# Fitting a small helical binder to NusB

The surface this binder covers on NusB, a bacterial transcription antitermination protein from Pseudomonadota, is made of several helical segments and an adjoining loop. It mixes aromatic and other nonpolar side chains with polar groups.

The target sequence is: MDSNHTGAKSPAKKRGGRSARRRSREFALQGVYQWLMSHTDPEAIDAAALEAEDFDKADQAFYRELLHGVTEEFPSLEASYAPHIDREVTSLSPIERAILLIGTYELKNTTTPYRVVINEAVELAKSFGGSDGFKYVNGVLDKMVPELRPYEVVKGKNA

The 64-residue minibinder starts as: MTDEEVEEAFERMLRKEAKTPEERMRYLFKFLSLLAKHKKEISPEFNDEMLRRLDEAIREVERR

Structure prediction before any mutation:
């Protein structure tokens, strides 16, 4: 079945590009939020995401990596960011908590440059959060970078 | 959508019967998606207020 002519439009737009990965983070945010609050099995969350109208525009493998990685590594991810917040983890808004989990997962486990990870977390907070949540998210993730990405931080001033 | 239309949608969602906590959570997350989709159409202050109400509704399900 290699004669899929309807796929000719798909090659013009890469599904793994920045736009597709941004969509993946948006779906992963909603999924992590659901998981935090309801304990819904991640595979059931995936089934609901497949029904969403724009899910086919996301990088689906990246979405699954984020959702399942966060839920599988949850205690370690919260332990990583908890020292950098000024309150109890349970006092964070659920949106802020979900964004921090995804951002921490990306810093720990992916090759995405840390500036991109932080920028995308800030954009999620601007889209889904309240008026000032993005500043808080930026500050927490920025403090984690030397610990989680030491080689990216030391590229510079050793001339 | 307007602030009033979004508020009406939230109130309708809260009044829908849910047979399980999981069903209630699905309604609340559908509303989160609606709010994000229409964020540019509503006032920032109203968006902040709806997020506060949504968060409290989710936490109430969690307490159960």
């Amino acid at each position: 079945m290699d004669s899929n002519h309807t796929g000719a439009k798909s090659p013009a737009k890469k599904r793994g590009g920045r736009s597709a990965r941004r969509r993946s983070r948006e779906f992963a945010l909603q999924g992590v939020y659901q998981w935090l609050m309801s304990h819904t099995d991640p595979e059931a969350i995936d089934a609901a995401a497949l029904e969403a109208e724009d899910f086919d525009k996301a990088d689906q493998a990246f979405y699954r990596e984020l959702l399942h990685g966060v839920t599988e590594e949850f205690p370690s991810l919260e332990a990583s960011y908890a020292p950098h917040i000024d309150r109890e983890v349970t006092s964070l808004s659920p949106i802020e908590r979900a964004i921090l989990l995804i951002g921490t997962y990306e810093l720990k486990n992916t090759t995405t440059p840390y500036r991109v990870v932080i920028n995308e977390a800030v954009e999620l907070a601007k889209s889904f959060g309240g008026s000032d949540g993005f500043k808080y998210v930026n500050g927490v993730l920025d403090k984690m970078v030397p610990e989680l990405r030491p080689y990216e931080v030391v590229k510079g001033k050793n001339a | 959508m307007t602030d009033e239309e979004v508020e009406e949608a939230f109130e309708r969602m809260l009044r829908k019967e849910a047979k399980t906590p999981e069903e209630r959570m699905r309604y609340l997350f559908k509303f989160l998606s609606l709010l994000a989709k229409h964020k540019k159409e509503i006032s920032p202050e109203f968006n902040d207020e709806m997020l506060r109400r949504l968060d409290e509704a989710i936490r109430e399900v969690e307490r159960r």

All structures and binding effects described here are predicted by computation, and none is measured in a laboratory. Mutations are always in the binder, and each mutant is built from and compared with the working design, the best one so far.

## 1. What does Asp48→Tyr do?

Asp48, in the binder's third helix, hydrogen-bonds to the backbone and side chain of target Ser131. With tyrosine there, predicted binding is weaker, and the starting design stays. The mutant has no reliable placement on NusB, perhaps because a bulky ring cannot reproduce the short carboxylate's hydrogen bonds.

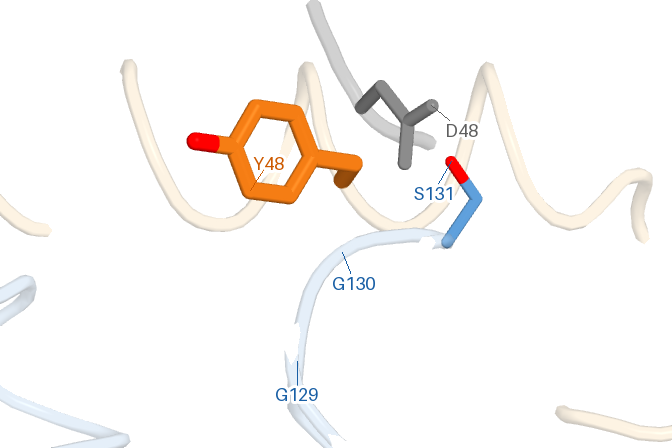
Asp48→Tyr beside target Gly129, Gly130 and Ser131, with the old side chain gray, the new one orange and target residues blue. Each close-up shows one of several predicted models, with close polar atoms joined by dashes; only those that persist from model to model count as bonds in the text.

## 2. How does Lys39→Leu fare?

Lys39, in the binder's second helix, hydrogen-bonds to the backbone of target Lys126 and Gly129. The leucine mutant is a poorer predicted binder and is dropped. Its docking is uncertain, but a likely cause is that leucine's side chain cannot donate hydrogen bonds.

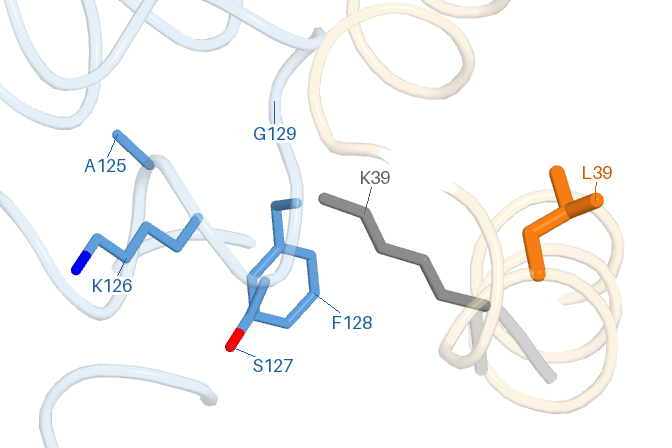
Lys39→Leu, overlaid on the earlier pose, near target Lys126 and Gly129.

## 3. What comes of Leu32→Phe, Ala36→Glu and Asp48→Glu?

In the binder's second helix, Leu32 rests against target Tyr33, Ile95 and Phe128, and Ala36 also meets Phe128. Binder Asp48 bonds to target Ser131. The calculation disfavors the combination, so it is discarded. No dependable complex emerges. Crowding, a charge beside an aromatic ring or a longer acid could each be responsible.

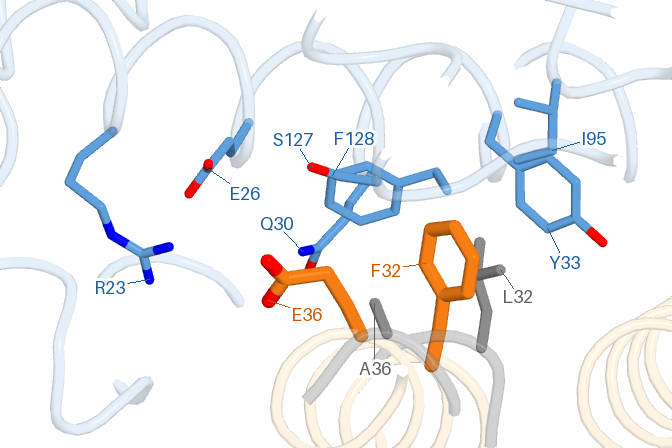
Leu32→Phe and Ala36→Glu near target Tyr33, Ile95 and Phe128.

## 4. What about Phe29→Val, Ala36→Met and Arg59→Thr?

Binder Phe29, in the second helix, lies against target Tyr33 and Gln34, and binder Ala36 against target Phe128. In the third helix, Arg59 hydrogen-bonds to the backbone of target Thr90. Predicted binding is about the same, and the working design stands.

Val29 meets target Gln30 and Gln34, Met36 reaches target Ser127 and Phe128, and Thr59 only grazes target Met37. Gains and losses may cancel, or each change may matter little.

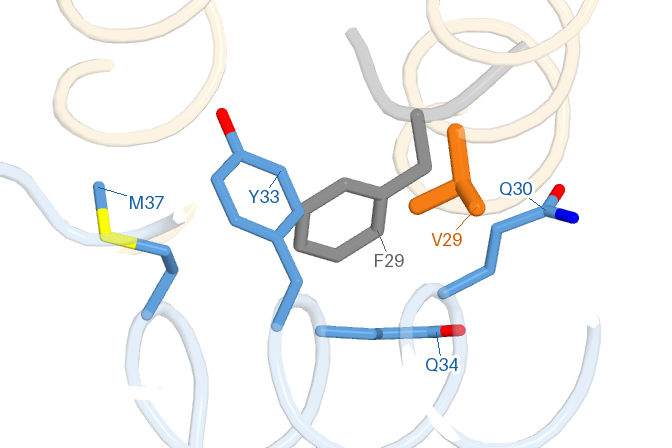
Phe29→Val among target Gln30, Tyr33, Gln34 and Met37.

## 5. What happens with Leu32→Glu?

Binder Leu32 sits against target Tyr33, Ile95 and Phe128. Glutamate weakens predicted binding, so leucine stays. The new contacts cannot be read reliably, but a carboxylate would probably have to shed water in this largely nonpolar patch and get little in return.

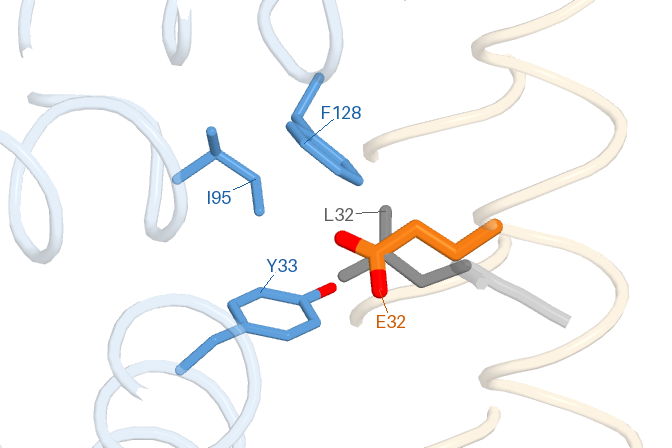
Leu32→Glu facing target Tyr33, Ile95 and Phe128.

## 6. How do Ala36→Gln, Lys39→Asp and Asp48→Leu fare together?

Binder Ala36 touches target Phe128, while binder Lys39 and Asp48 hydrogen-bond along the target stretch from Lys126 to Ser131. This mutant is a poorer predicted binder and is set aside. Its position on NusB is unsettled. Losing those hydrogen bonds is a plausible cause, though the glutamine may also contribute.

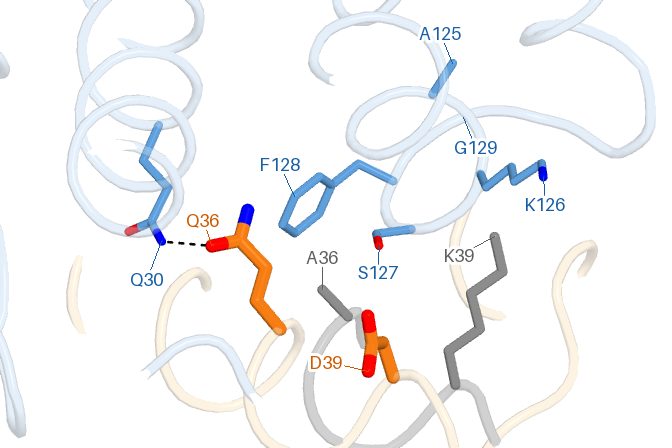
Ala36→Gln and Lys39→Asp near target Lys126, Phe128 and Gly129.

## 7. What do Ser33→Gln, Lys39→Phe and Pro44→His do?

In the binder's second helix, Ser33 hydrogen-bonds to target Gln30 and Lys39 to the target backbone. Pro44, in its third helix, brushes target Ser131. The calculation disfavors the trio, and none is kept. No trustworthy binding mode appears. Losing the lysine may be enough, as the leucine mutant suggests, but these effects cannot be separated.

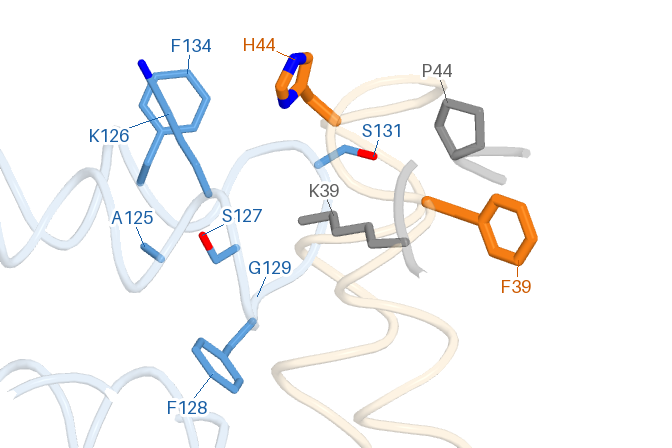
Lys39→Phe and Pro44→His, overlaid on the earlier pose, near target Lys126, Gly129 and Ser131.

## 8. What does Lys39→Asp do alone?

This reverses the charge of the binder residue that bonds to the backbone of target Lys126 and Gly129. Predicted binding is weaker, and lysine remains. The mutant cannot be placed with confidence. Aspartate, like leucine, offers backbone carbonyls no side-chain donor, which could explain both results.

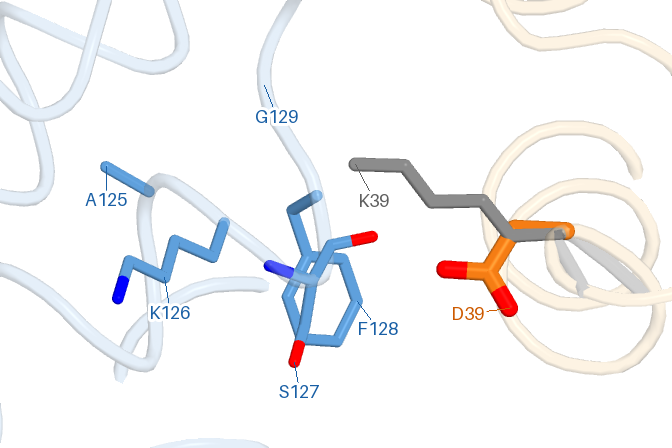
Lys39→Asp, overlaid on the earlier pose, beside target Ala125 through Gly129.

## 9. What comes of Glu62→Gly?

Glu62, near the end of the binder's third helix, leans on target Met37. The glycine mutant is a better predicted binder and becomes the working design. Gly62 makes only a glancing contact with target Ser38, which does not explain the gain. Removing a charge beside nonpolar methionine may help.

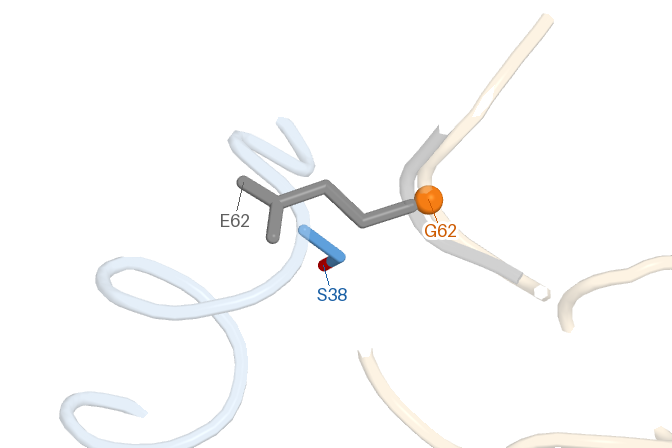
Glu62→Gly near target Ser38, with the old binder overlaid on the new pose.

## 10. How does Leu32→Ile fare?

Binder Leu32, the partner of target Tyr33, Ile95 and Phe128, is swapped for its isomer. Predicted binding is far weaker, so leucine is retained. No reliable arrangement is found. Isoleucine is similarly greasy but branches closer to the backbone, suggesting that this patch selects for shape as well as nonpolar character.

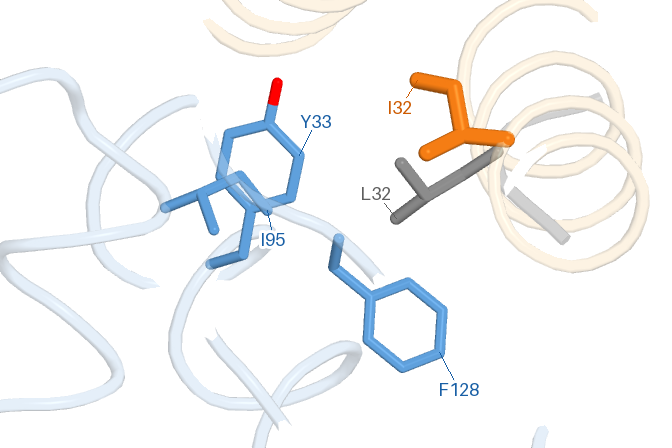
Leu32→Ile, overlaid on the earlier pose, against target Tyr33, Ile95 and Phe128.

## 11. What happens with Phe29→Met?

In the working design, binder Phe29 contacts target Gln30, Tyr33 and Gln34. Methionine is strongly favored by the calculation and is carried forward. It keeps the same partners, while binder Asp55 gains a contact with target Met37. A flexible chain may fit here more easily than a rigid ring, letting the neighboring helix settle too.

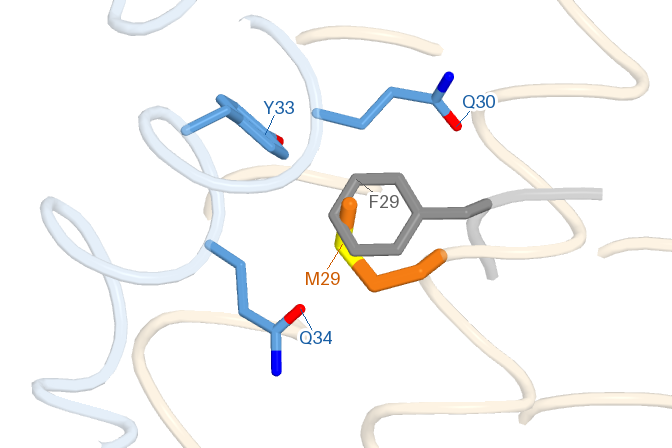
Phe29→Met against target Gln30, Tyr33 and Gln34.

## 12. What does Leu54→Tyr do?

Leu54, in the binder's third helix, only just reaches target Tyr33. The mutant is a far poorer predicted binder and is dropped. Tyr54 does press against that target ring, so the contacts alone do not explain the loss. Its bulk may disturb the binder's own packing.

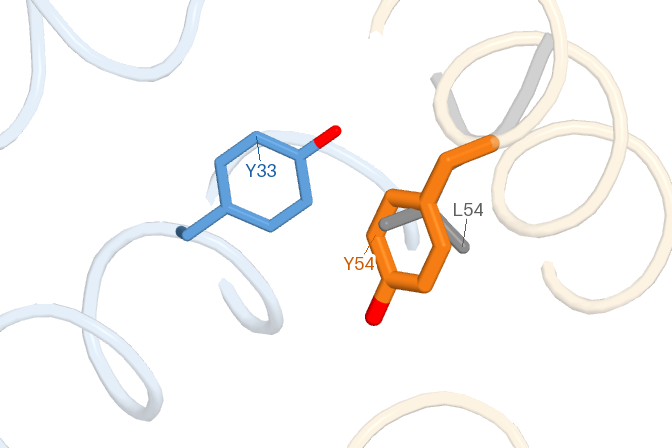
Leu54→Tyr beside target Tyr33.

## 13. What about Ser33→Pro?

Binder Ser33 by now makes only faint contact with target Gln30. Predicted binding is stronger with proline, which joins the working design. Pro33 nestles against that glutamine. Proline usually strains a helix, but here the fit of its compact ring may outweigh the cost.

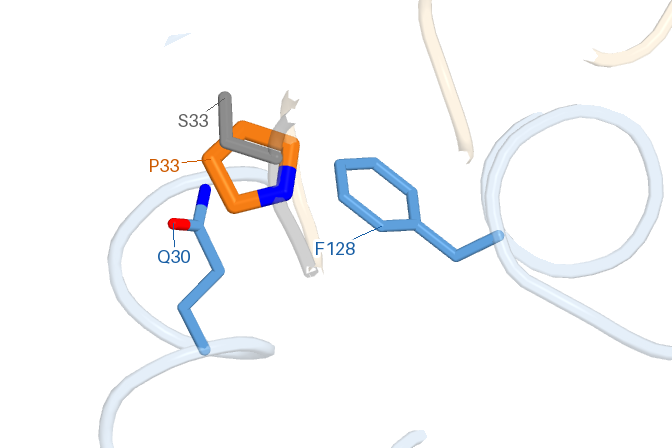
Ser33→Pro near target Gln30 and Phe128.

## 14. How does Glu17→Pro fare?

Glu17 lies in a binder loop and has no lasting contact with NusB. The calculation disfavors proline, so glutamate stays. Pro17 also lacks a steady partner, but binder Lys39 stops packing against target Lys126. A stiffer loop might shift the helices and so affect the interface from a distance.

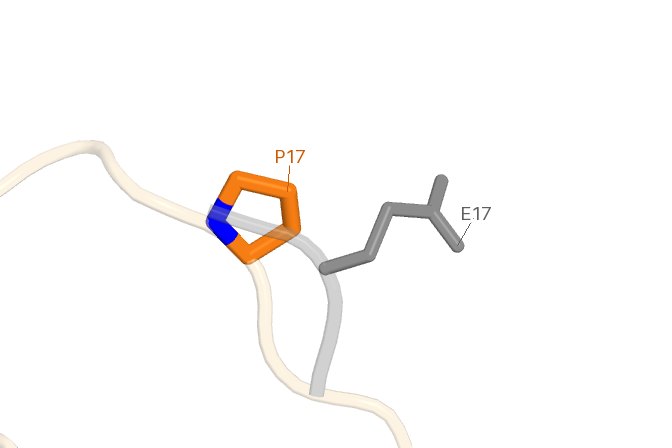
Glu17→Pro, with the old binder overlaid on the new pose and no target residue near enough to draw.

## 15. What comes of Met13→Ala?

Met13, in the binder's first helix, does not consistently touch the target. Predicted binding is essentially unchanged, and the mutation is not adopted. Ala13 likewise has no steady target contact. Binder Asp55 loses its contact with target Met37, which suggests that this contact is dispensable.

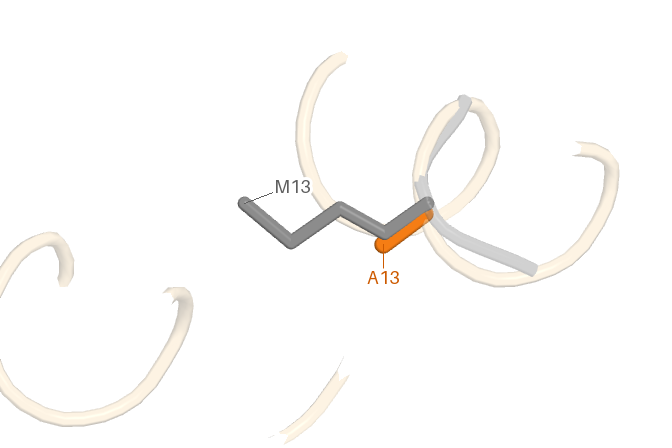
Met13→Ala, with no target residue near enough to draw.

## 16. What happens with Ile58→Phe?

Ile58, in the binder's third helix, sits against target Tyr33 and Met37. The mutant is a poorer predicted binder and is discarded. Phe58 keeps both partners, but binder Met29 loses touch with target Tyr33. The larger ring may crowd a surface that the two binder positions share.

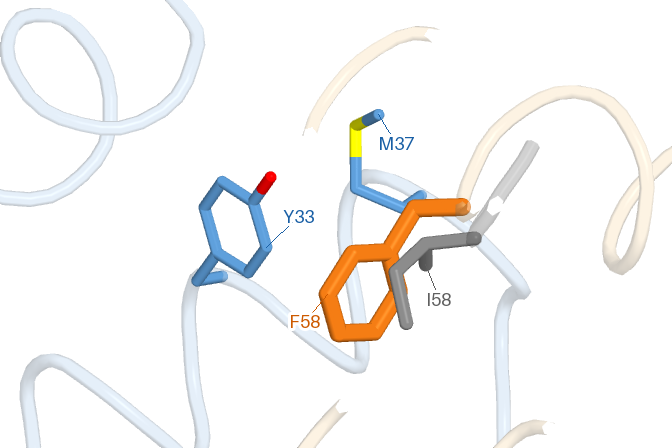
Ile58→Phe against target Tyr33 and Met37.

## 17. What do Arg12→Glu, Met13→Ala and Ile58→Val do?

Arg12 and Met13, in the binder's first helix, have no persistent target contacts, while binder Ile58 meets target Tyr33 and Met37. Predicted binding is stronger, and all three mutations are kept.

Val58 holds the same partners, and Glu12 and Ala13 gain none. The smaller valine may ease crowding, or the charge reversal may help indirectly. Met13→Ala made little difference alone, but no single mutation can be given the credit.

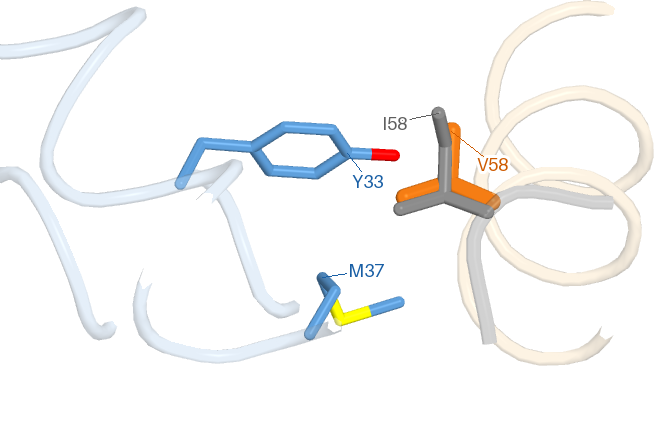
Ile58→Val against target Tyr33 and Met37.

## What does NusB want from a binder?

The best design carries Arg12→Glu, Met13→Ala, Phe29→Met, Ser33→Pro, Ile58→Val and Glu62→Gly. It is a far better predicted binder than the start, with a confidently modelled interface.

Its sequence is: MTDEEVEEAFEEALRKEAKTPEERMRYLMKFLPLLAKHKKEISPEFNDEMLRRLDEAVREVGRR

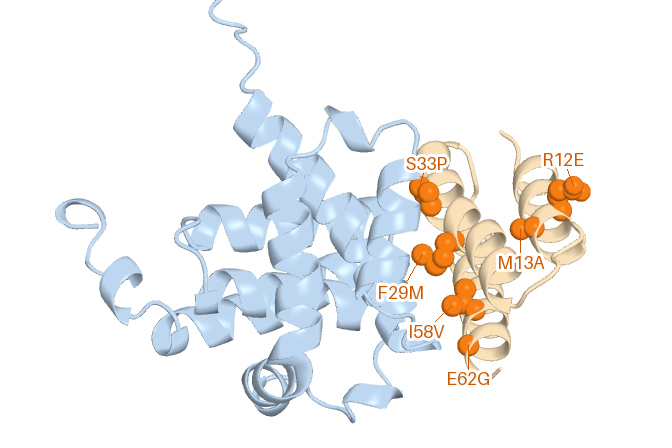
The final complex, with the target pale blue, the binder pale orange and side chains that differ from the start as orange spheres.

The predictions favor closely fitted nonpolar side chains around target Tyr33. From the binder's second helix, Leu32 reaches that ring along with target Gln30, Ile95 and Phe128. Beside it, flexible methionine is preferred at binder position 29 and compact proline at 33, while Ala36 covers target Phe128. From the third helix, modestly sized Val58 meets target Tyr33 and Met37, and binder Asp55 hydrogen-bonds to the tyrosine and rests on target Pro94.

Around the target loop, the predictions favor hydrogen-bonding partners: binder Lys39 for the backbone of target Lys126 and Gly129, and binder Asp48 for target Ser131. Binder Asn47 and Leu51 also contact target Gly129, though neither is tested by mutation.

Within the binder, the calculation prefers glycine to glutamate at position 62. It advises against glutamate or isoleucine at 32, large rings at 48, 54 or 58, proline at loop position 17, and giving up the hydrogen-bond donor at 39.